The binder, an antibody Fv, covers a patch of Cystatin domain-containing protein that spans part of a helix, nearby loops and the C-terminal strand. Every structure and binding outcome here is computed rather than measured.

Target: MSNQTAESPVATSLGGWSPYHSLTPNDKKVFEEALKGHLGVKYTPQSVSTQVVAGKNYRFKCTASIPPADVIWEAIVEIYAPLQGLPYITGIIRI

Starting design: VH: EVQLVQSGAEVKKPGESLRISCKGSGYDFTRFYITWVRQMPGKGLEWMGRILPGHSVTNYSPSFQGHVTISADKSISTAYLQWSSLKASDTAMYYCARLDLVMDGSFDYWGQGTLVTVSS VL: DIQMTQSPSSLSASVGDRVTITCRASQSIYIDLNWYQQKPGKAPKLLIYAAKVLQSGVPSRFSGSGSGTDFTLTISSLQPEDFATYYCQQGYDFNIATFGQGTKVEIK

Predicted complex (target, then binder):
Amino acid sequence: MSNQTAESPVATSLGGWSPYHSLTPNDKKVFEEALKGHLGVKYTPQSVSTQVVAGKNYRFKCTASIPPADVIWEAIVEIYAPLQGLPYITGIIRI
Amino acid sequence: EVQLVQSGAEVKKPGESLRISCKGSGYDFTRFYITWVRQMPGKGLEWMGRILPGHSVTNYSPSFQGHVTISADKSISTAYLQWSSLKASDTAMYYCARLDLVMDGSFDYWGQGTLVTVSS
Amino acid sequence: DIQMTQSPSSLSASVGDRVTITCRASQSIYIDLNWYQQKPGKAPKLLIYAAKVLQSGVPSRFSGSGSGTDFTLTISSLQPEDFATYYCQQGYDFNIATFGQGTKVEIK
């Protein structure tokens, strides 16, 4: 019966989607870069789920609003970050 | 300033090939969908399909699947609509439009249109 | 796909009149309804997105309302430059974007 010491590797789901979690600084940068140059609905990410592919797929759970109007709803903003190049929006799904 | 500039009017015969263009400027062309919309004489707007130039992902309306090809050359910020064999029923005005998912899936900028006339 | 039905297909009105155009979706699209104006010989122009949000530069006499399946575009006091065809478009499913058939507004 081997006893593994502290610092056991955190298992990562390759090809699967992670549980939703708080945004890391890198997740925030990906979101901001993908939304750059878009005007209109304000998406505020609350949590994110990721999938490792050739690059990375992101599903950001966002609150959505239209300033100055008080229309508020929830949506998933889907973003692909390629290995080379900048991340971009691939879909927006109302929930 | 965002602009979409389309190629000039075309007069063609049935069976001929054609490629028309839509050049975007004033924004990052690779991050927004370009959509093609047909308007037959005296008729409404018909969504034909779209491309995301940065991803090369295309989607077609079932009515146009297999009838046209949508492509892009991101190095020159240009999207294309192409027929391998035109029909008289392809006579219409063709618009390109920028689709912005962040503006609730609206078409916020439009090209000036390309009139295609196909007659024998 | 989601069918969009506009009513009426055409109307005539006088300058100063209140004009109302309706759009019905074949299924709920929440608030994801956009309105366009097209003048003869010109490209369409976005007026309203997300059912009620006026695009920059659009006069305040234009307004939109509705949610779910039923939507309305209103021109509170019709002007000569509002002579055009108006289209609704659902933005809910961008993979199969669809337009209404259009409403032609003629000035008496």

H: and L: mark the binder's heavy and light chains, each numbered sequentially; target residues have no prefix. Initially, CDR-H1 meets E33 and H38, CDR-H2 rests against Y88, and CDR-H3 lies along the loop from H38 to V41. The light chain contacts I66, W73, G91 and R94. The starting design serves as the current lead until a variant beats it.

How should the variant with F to Y at position L:94 rank against the current lead in predicted binding?

Result: Level with it, so the swap is not kept. This CDR-L3 ring still touches G91 and now also meets I92, hydrogen bonding to its backbone. The new bond may only repay the cost of taking the hydroxyl out of water.

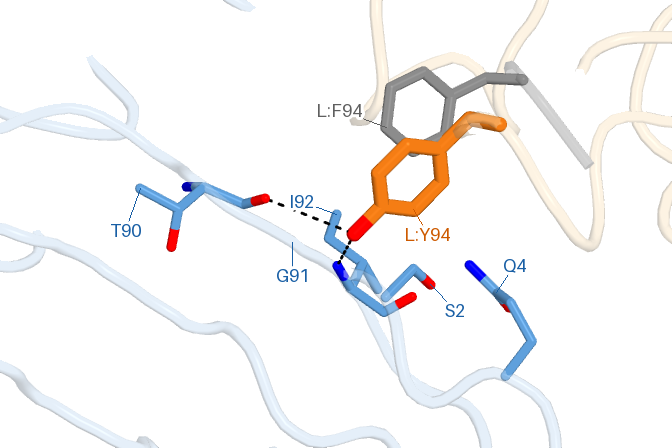
F to Y at position L:94, with the old side chain gray, the new one orange, and target S2, Q4, T90, G91 and I92 blue. These views use one predicted model apiece and draw its polar contacts as dashes; the description keeps to bonds found in a majority of the models.

In what direction, if any, would D to Q at position L:32 with V to L at position L:53 move predicted binding?

Result: Downward, and the lead stands. Neutral L:Q32 in CDR-L1 loses the salt bridge to R94, while L:L53 in CDR-L2 still meets I66. The pose also shifts, rearranging CDR-H1 contacts. The lost charge pair is a plausible cause, though neither swap is tested alone.

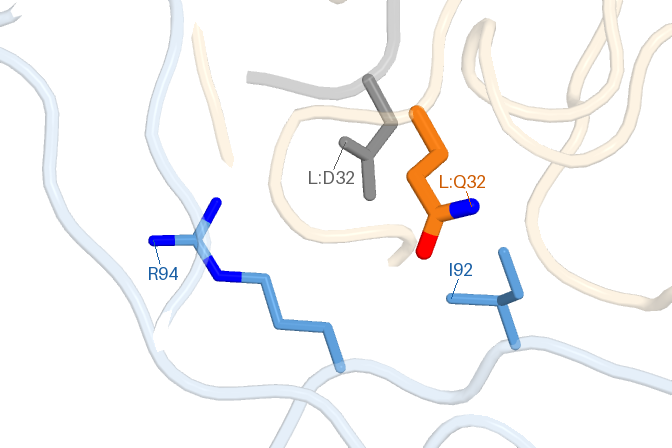
D to Q at position L:32, beside target I92 and R94.

Is the variant with K to E at position L:52 predicted to outperform the current lead?

Result: No, it is on par and is not adopted. The CDR-L2 lysine only grazes D70 and V71, and glutamate makes no lasting contact. This position seems too peripheral for a charge reversal to matter.

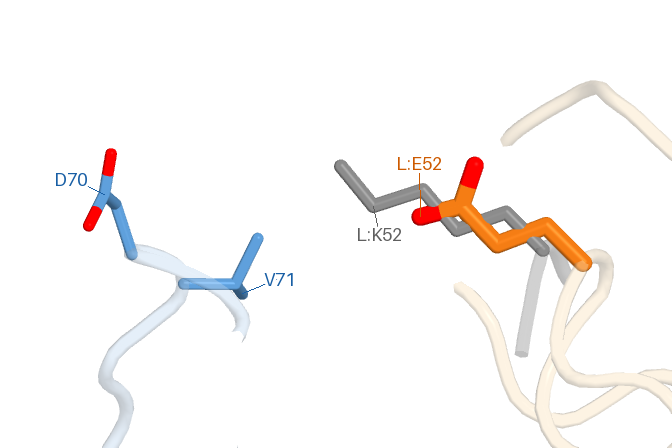
K to E at position L:52, near target D70 and V71.

What happens to modelled binding with I to T at position L:31 and Y to W at position L:49?

Result: It improves, and both swaps enter the lead. In CDR-L1, L:T31 trades contact with W73 for a hydrogen bond to R94. In the framework, where tyrosine only brushes G40, the broader L:W49 lies against G40, V41 and I66. Elsewhere, H:R31 shifts toward K36 and H38, and H:Y33 loses its bond to the T90 backbone. Fuller nonpolar coverage may explain the gain, but the swaps cannot be credited separately.

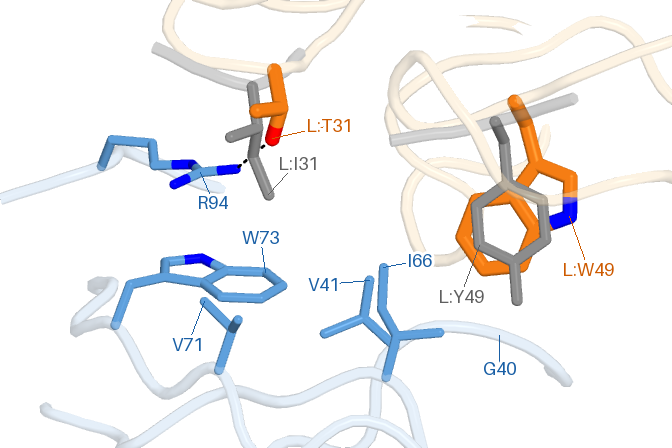
I to T at position L:31 and Y to W at position L:49, with target G40, V41, I66, W73 and R94.

Does M to F at position H:103 with V to I at position L:53 help or hurt predicted binding?

Result: It hurts badly, and both are dropped. In CDR-H3, methionine skims L39 and G40, whereas phenylalanine presses against G40. L:I53 retains contact with I66, but H:F32 loses G37. Extra bulk may disturb the fit, though these modest changes hardly explain so large a loss.

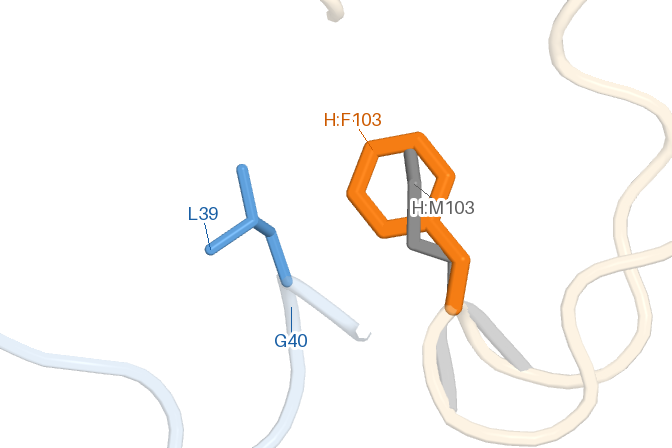
M to F at position H:103, beside target L39 and G40.

Where should D to Y at position H:104 with Y to Q at position L:92 rank in computed binding?

Result: Far below the current lead, which stays. Replacing an aspartate that scarcely reaches the target, H:Y104 in CDR-H3 contacts V41, I66, W73 and R94, hydrogen bonding to the last. Meanwhile L:W49 loses V41. Neither residue at L:92 has a stable contact in this comparison. The new ring might crowd the interface, or L:Y92 might support CDR-L3; the contacts leave this unresolved.

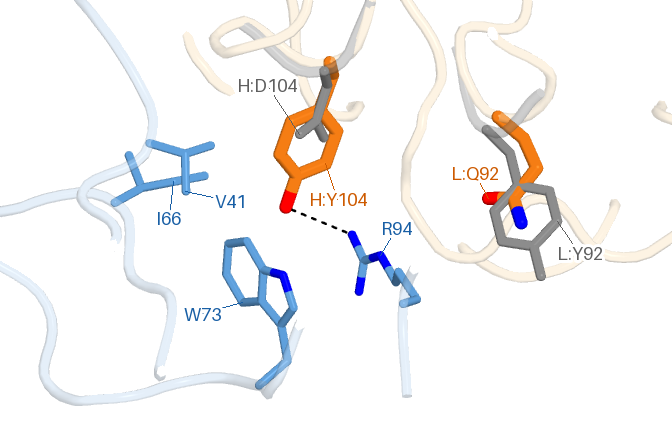
D to Y at position H:104 and Y to Q at position L:92, with target V41, I66, W73 and R94.

Which way, if any, would Y to R at position H:33 with L to P at position H:101 move predicted binding?

Result: Upward, and both carry forward. H:R33 preserves the hydrogen bond that the lead's tyrosine makes to the I89 backbone. H:P101 sits against H38 instead of I89, while L:F94 picks up I89 and L:W49 loses V41. Proline may steady CDR-H3, although its effect is not separated from arginine's.

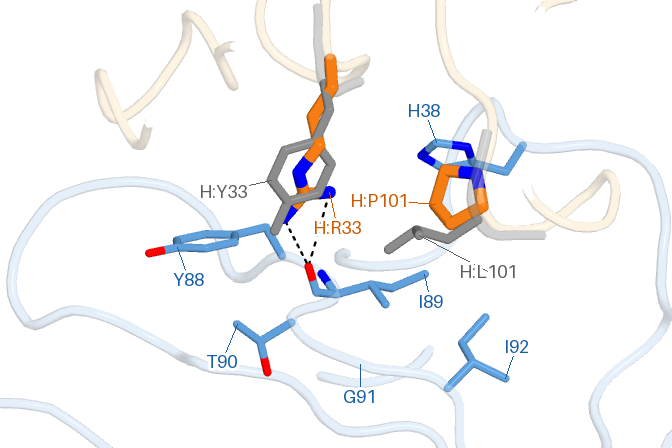
Y to R at position H:33 and L to P at position H:101, with target H38 and Y88 through I92.

Is F to L at position L:94 expected to beat the current lead?

Result: No, it falls far short and is discarded. Phenylalanine spans I89, T90, G91 and I92, but the leucine variant cannot be placed reliably on the target. Given the earlier tolerance of tyrosine, this strand appears to favor a flat aromatic face.

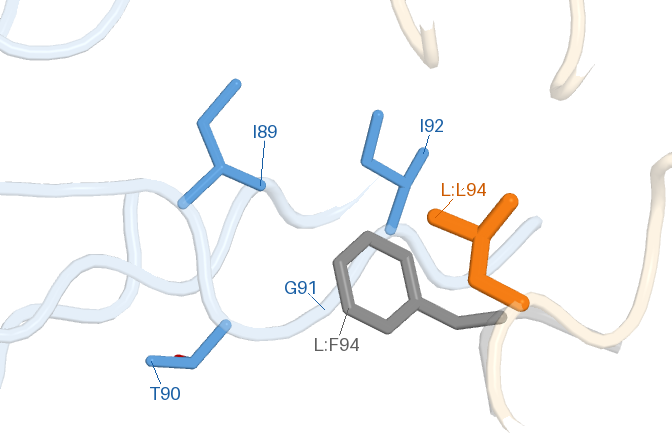
F to L at position L:94, laid onto the lead's pose beside target I89 through I92.

What happens to predicted binding with D to N at position H:100?

Result: It gets much weaker, so aspartate stays. In CDR-H3, H:D100 nestles against H38 and hydrogen bonds to it; the variant has no dependable pose. Since asparagine is nearly the same size, the carboxylate's charge or ability to accept hydrogen bonds probably matters.

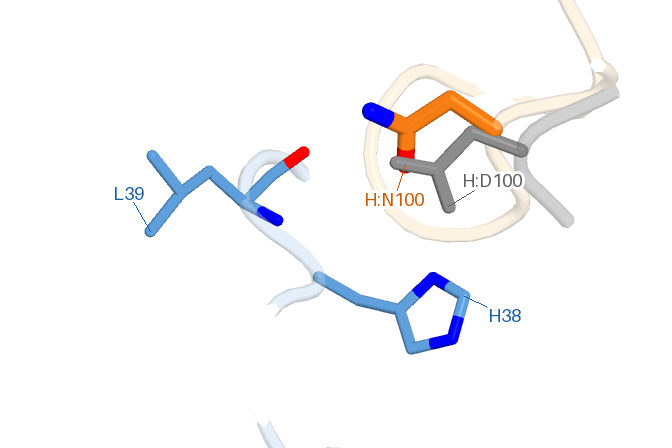
D to N at position H:100, laid onto the lead's pose beside target H38 and L39.

Does V to G at position L:53 with F to L at position L:94 help or hurt modelled binding?

Result: It hurts greatly, and neither is kept. The original side chains cover I66 and I89 through I92, respectively, while the variant's placement is uncertain. The L:94 swap alone already causes a large predicted loss, so glycine's effect is unknown.

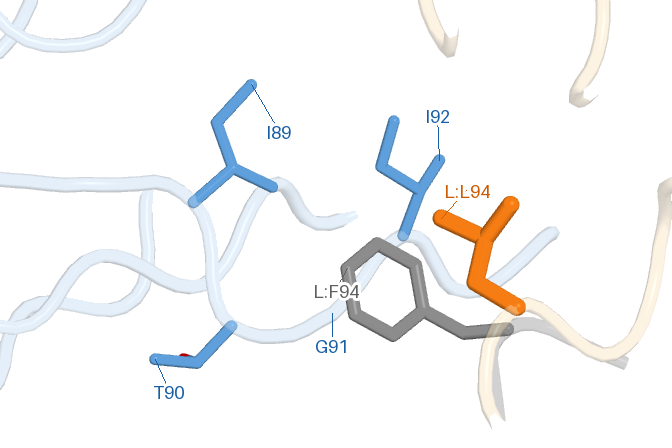
F to L at position L:94, with this variant overlaid on the lead's pose near target I89 through I92.

How should F to E at position H:32 rank in predicted binding?

Result: Far below the current lead, which is retained. The CDR-H1 phenylalanine rests on G37 and H38, and no trustworthy pose emerges with glutamate. A flexible, charged side chain probably cannot replace the ring's broad contact with this loop.

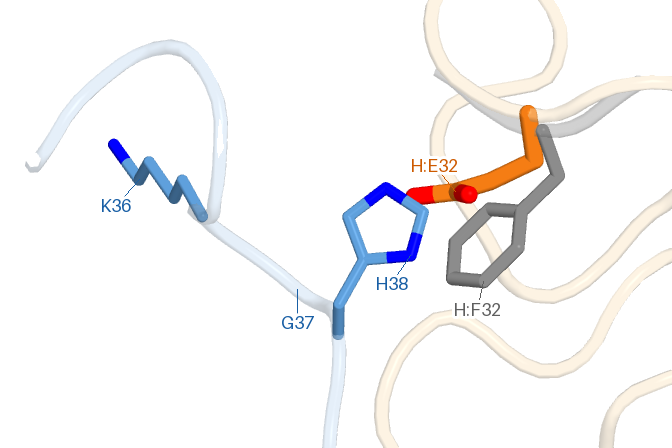
F to E at position H:32, laid onto the lead's pose near target K36, G37 and H38.

In what direction, if any, would D to K at position H:100 move computed binding?

Result: Sharply downward, leaving the lead unchanged. Aspartate's hydrogen bond to H38 is at stake, and the variant's position cannot be established. Lysine is longer and positive; its result, together with asparagine's, suggests a need for the short acidic side chain.

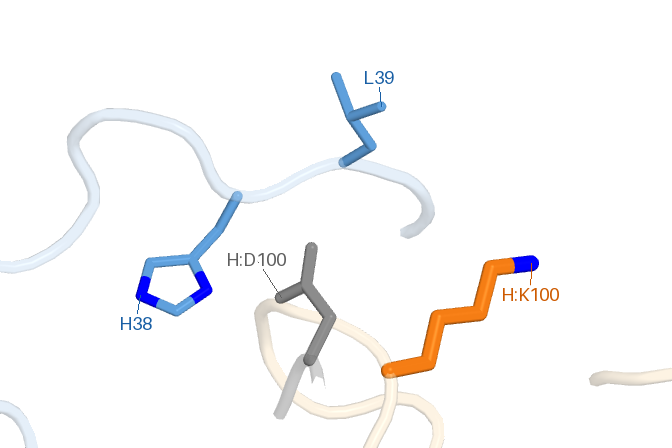
D to K at position H:100, with target H38 and L39.

Is R to Y at position H:31 with V to I at position L:53 predicted to outperform the current lead?

Result: No, it underperforms by a wide margin and is set aside. H:Y31 hydrogen bonds to E33, keeps the K36 and H38 contacts and adds L86, but cannot form arginine's salt bridge with E33. That loss may matter. However, L:I53, though still against I66, appears in another strongly disfavored variant and may share the blame.

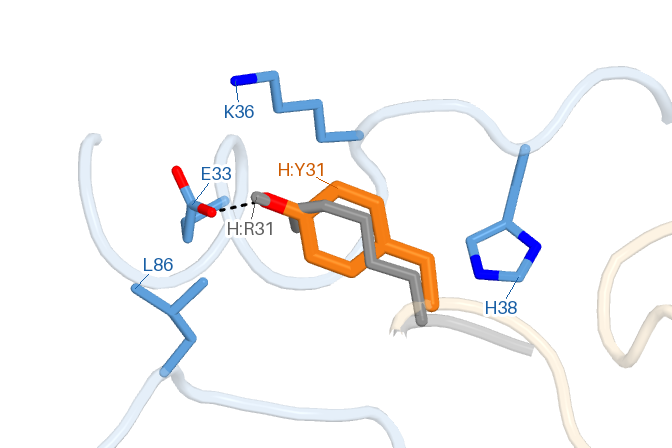
R to Y at position H:31, among target E33, K36, H38 and L86.

What happens to predicted binding with D to I at position H:104?

Result: It improves, and this variant becomes the current lead. Aspartate has no persistent contact here, whereas isoleucine settles against V41. A nonpolar partner likely suits that valine. The earlier tyrosine may have been too large, although its accompanying swap clouds the comparison.

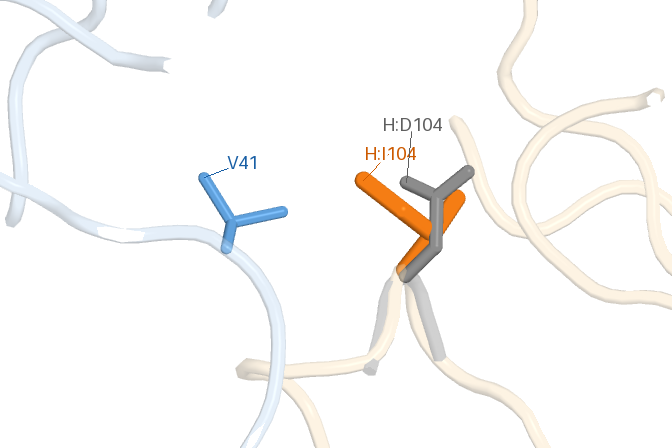
D to I at position H:104, beside target V41.

Does R to Y at position H:31 with V to A at position H:102 help or hurt computed binding?

Result: It hurts, and the lead holds. Tyrosine again forfeits the E33 salt bridge. In CDR-H3, H:A102 keeps its H38 contact and backbone hydrogen bond with V41 but loses the packing against G40 and V41. H:D100 also fits less closely against H38. New contacts with E7, including salt bridges from H:R33 and H:R50, apparently do not compensate. Either swap could be responsible.

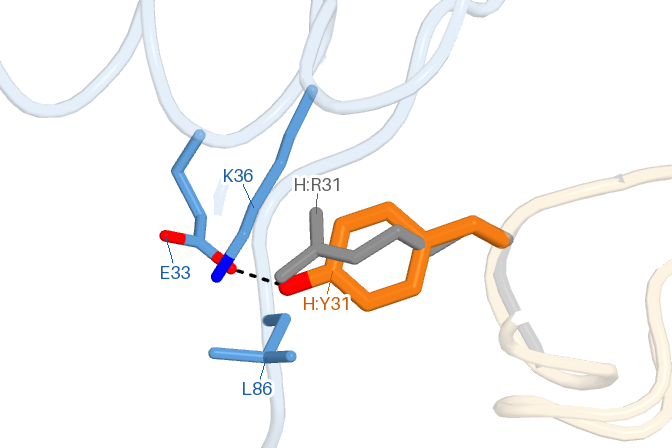
R to Y at position H:31, with the old binder laid onto the new pose near target E33, K36 and L86.

Where should P to R at position H:101 rank in modelled binding?

Result: Below the current lead, so proline remains. Proline sits against H38, while arginine only brushes I92. Losing that contact, and perhaps some loop rigidity, could explain the decline.

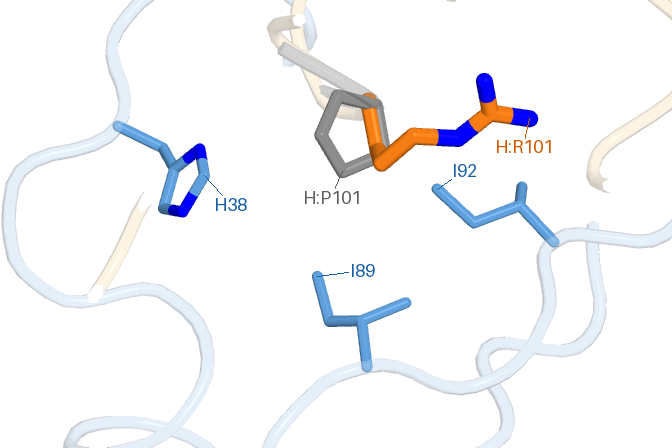
P to R at position H:101, with target H38, I89 and I92.

Which way, if any, would T to Y at position L:31 move predicted binding?

Result: Neither; it stays about level, and the swap is not kept. Threonine's hydrogen bond to R94 gives way to a glancing contact, suggesting that this bond is dispensable.

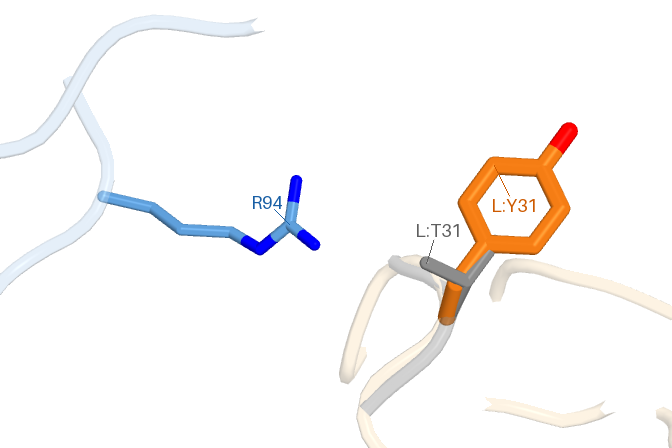
T to Y at position L:31, beside target R94.

The best design overall carries H:R33, H:P101, H:I104, L:T31 and L:W49. It is predicted to bind far better than the start, with a confidently modelled interface.

Final design: VH: EVQLVQSGAEVKKPGESLRISCKGSGYDFTRFRITWVRQMPGKGLEWMGRILPGHSVTNYSPSFQGHVTISADKSISTAYLQWSSLKASDTAMYYCARLDPVMIGSFDYWGQGTLVTVSS VL: DIQMTQSPSSLSASVGDRVTITCRASQSIYTDLNWYQQKPGKAPKLLIWAAKVLQSGVPSRFSGSGSGTDFTLTISSLQPEDFATYYCQQGYDFNIATFGQGTKVEIK

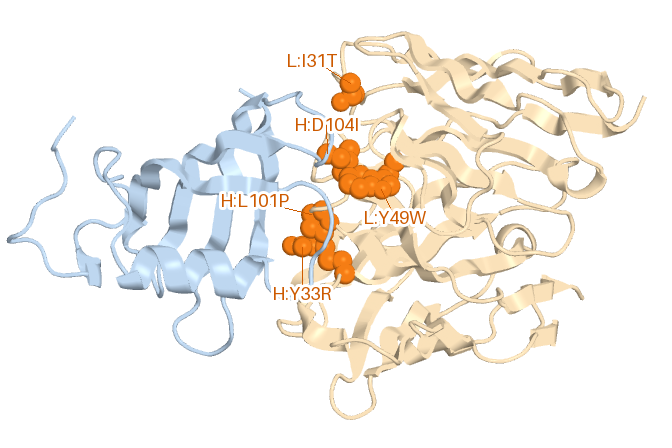
The final complex, with the target pale blue, the binder pale orange and side chains that differ from the start as orange spheres.

The predictions favor a binder that closely follows the target loop from G37 to V41. Around H38, that means aromatic H:F32, acidic H:D100 and compact H:P101. Against V41, it means branched nonpolar side chains at H:104 and probably H:102. The strand from I89 to I92 favors an aromatic ring at L:94, while H:R33 bonds to its backbone and CDR-H2 covers neighboring Y88.

Paired swaps give less certain support for the salt bridges from H:R31 to E33 and L:D32 to R94, and for L:W49 and L:V53 over I66. Positions L:31 and L:52 appear more tolerant. The predictions argue against removing the H:100 carboxylate, giving up the rings at H:32 and L:94, or placing arginine at H:101. Added bulk at L:53 and large rings at H:103 or H:104 also deserve caution, even where they add contacts.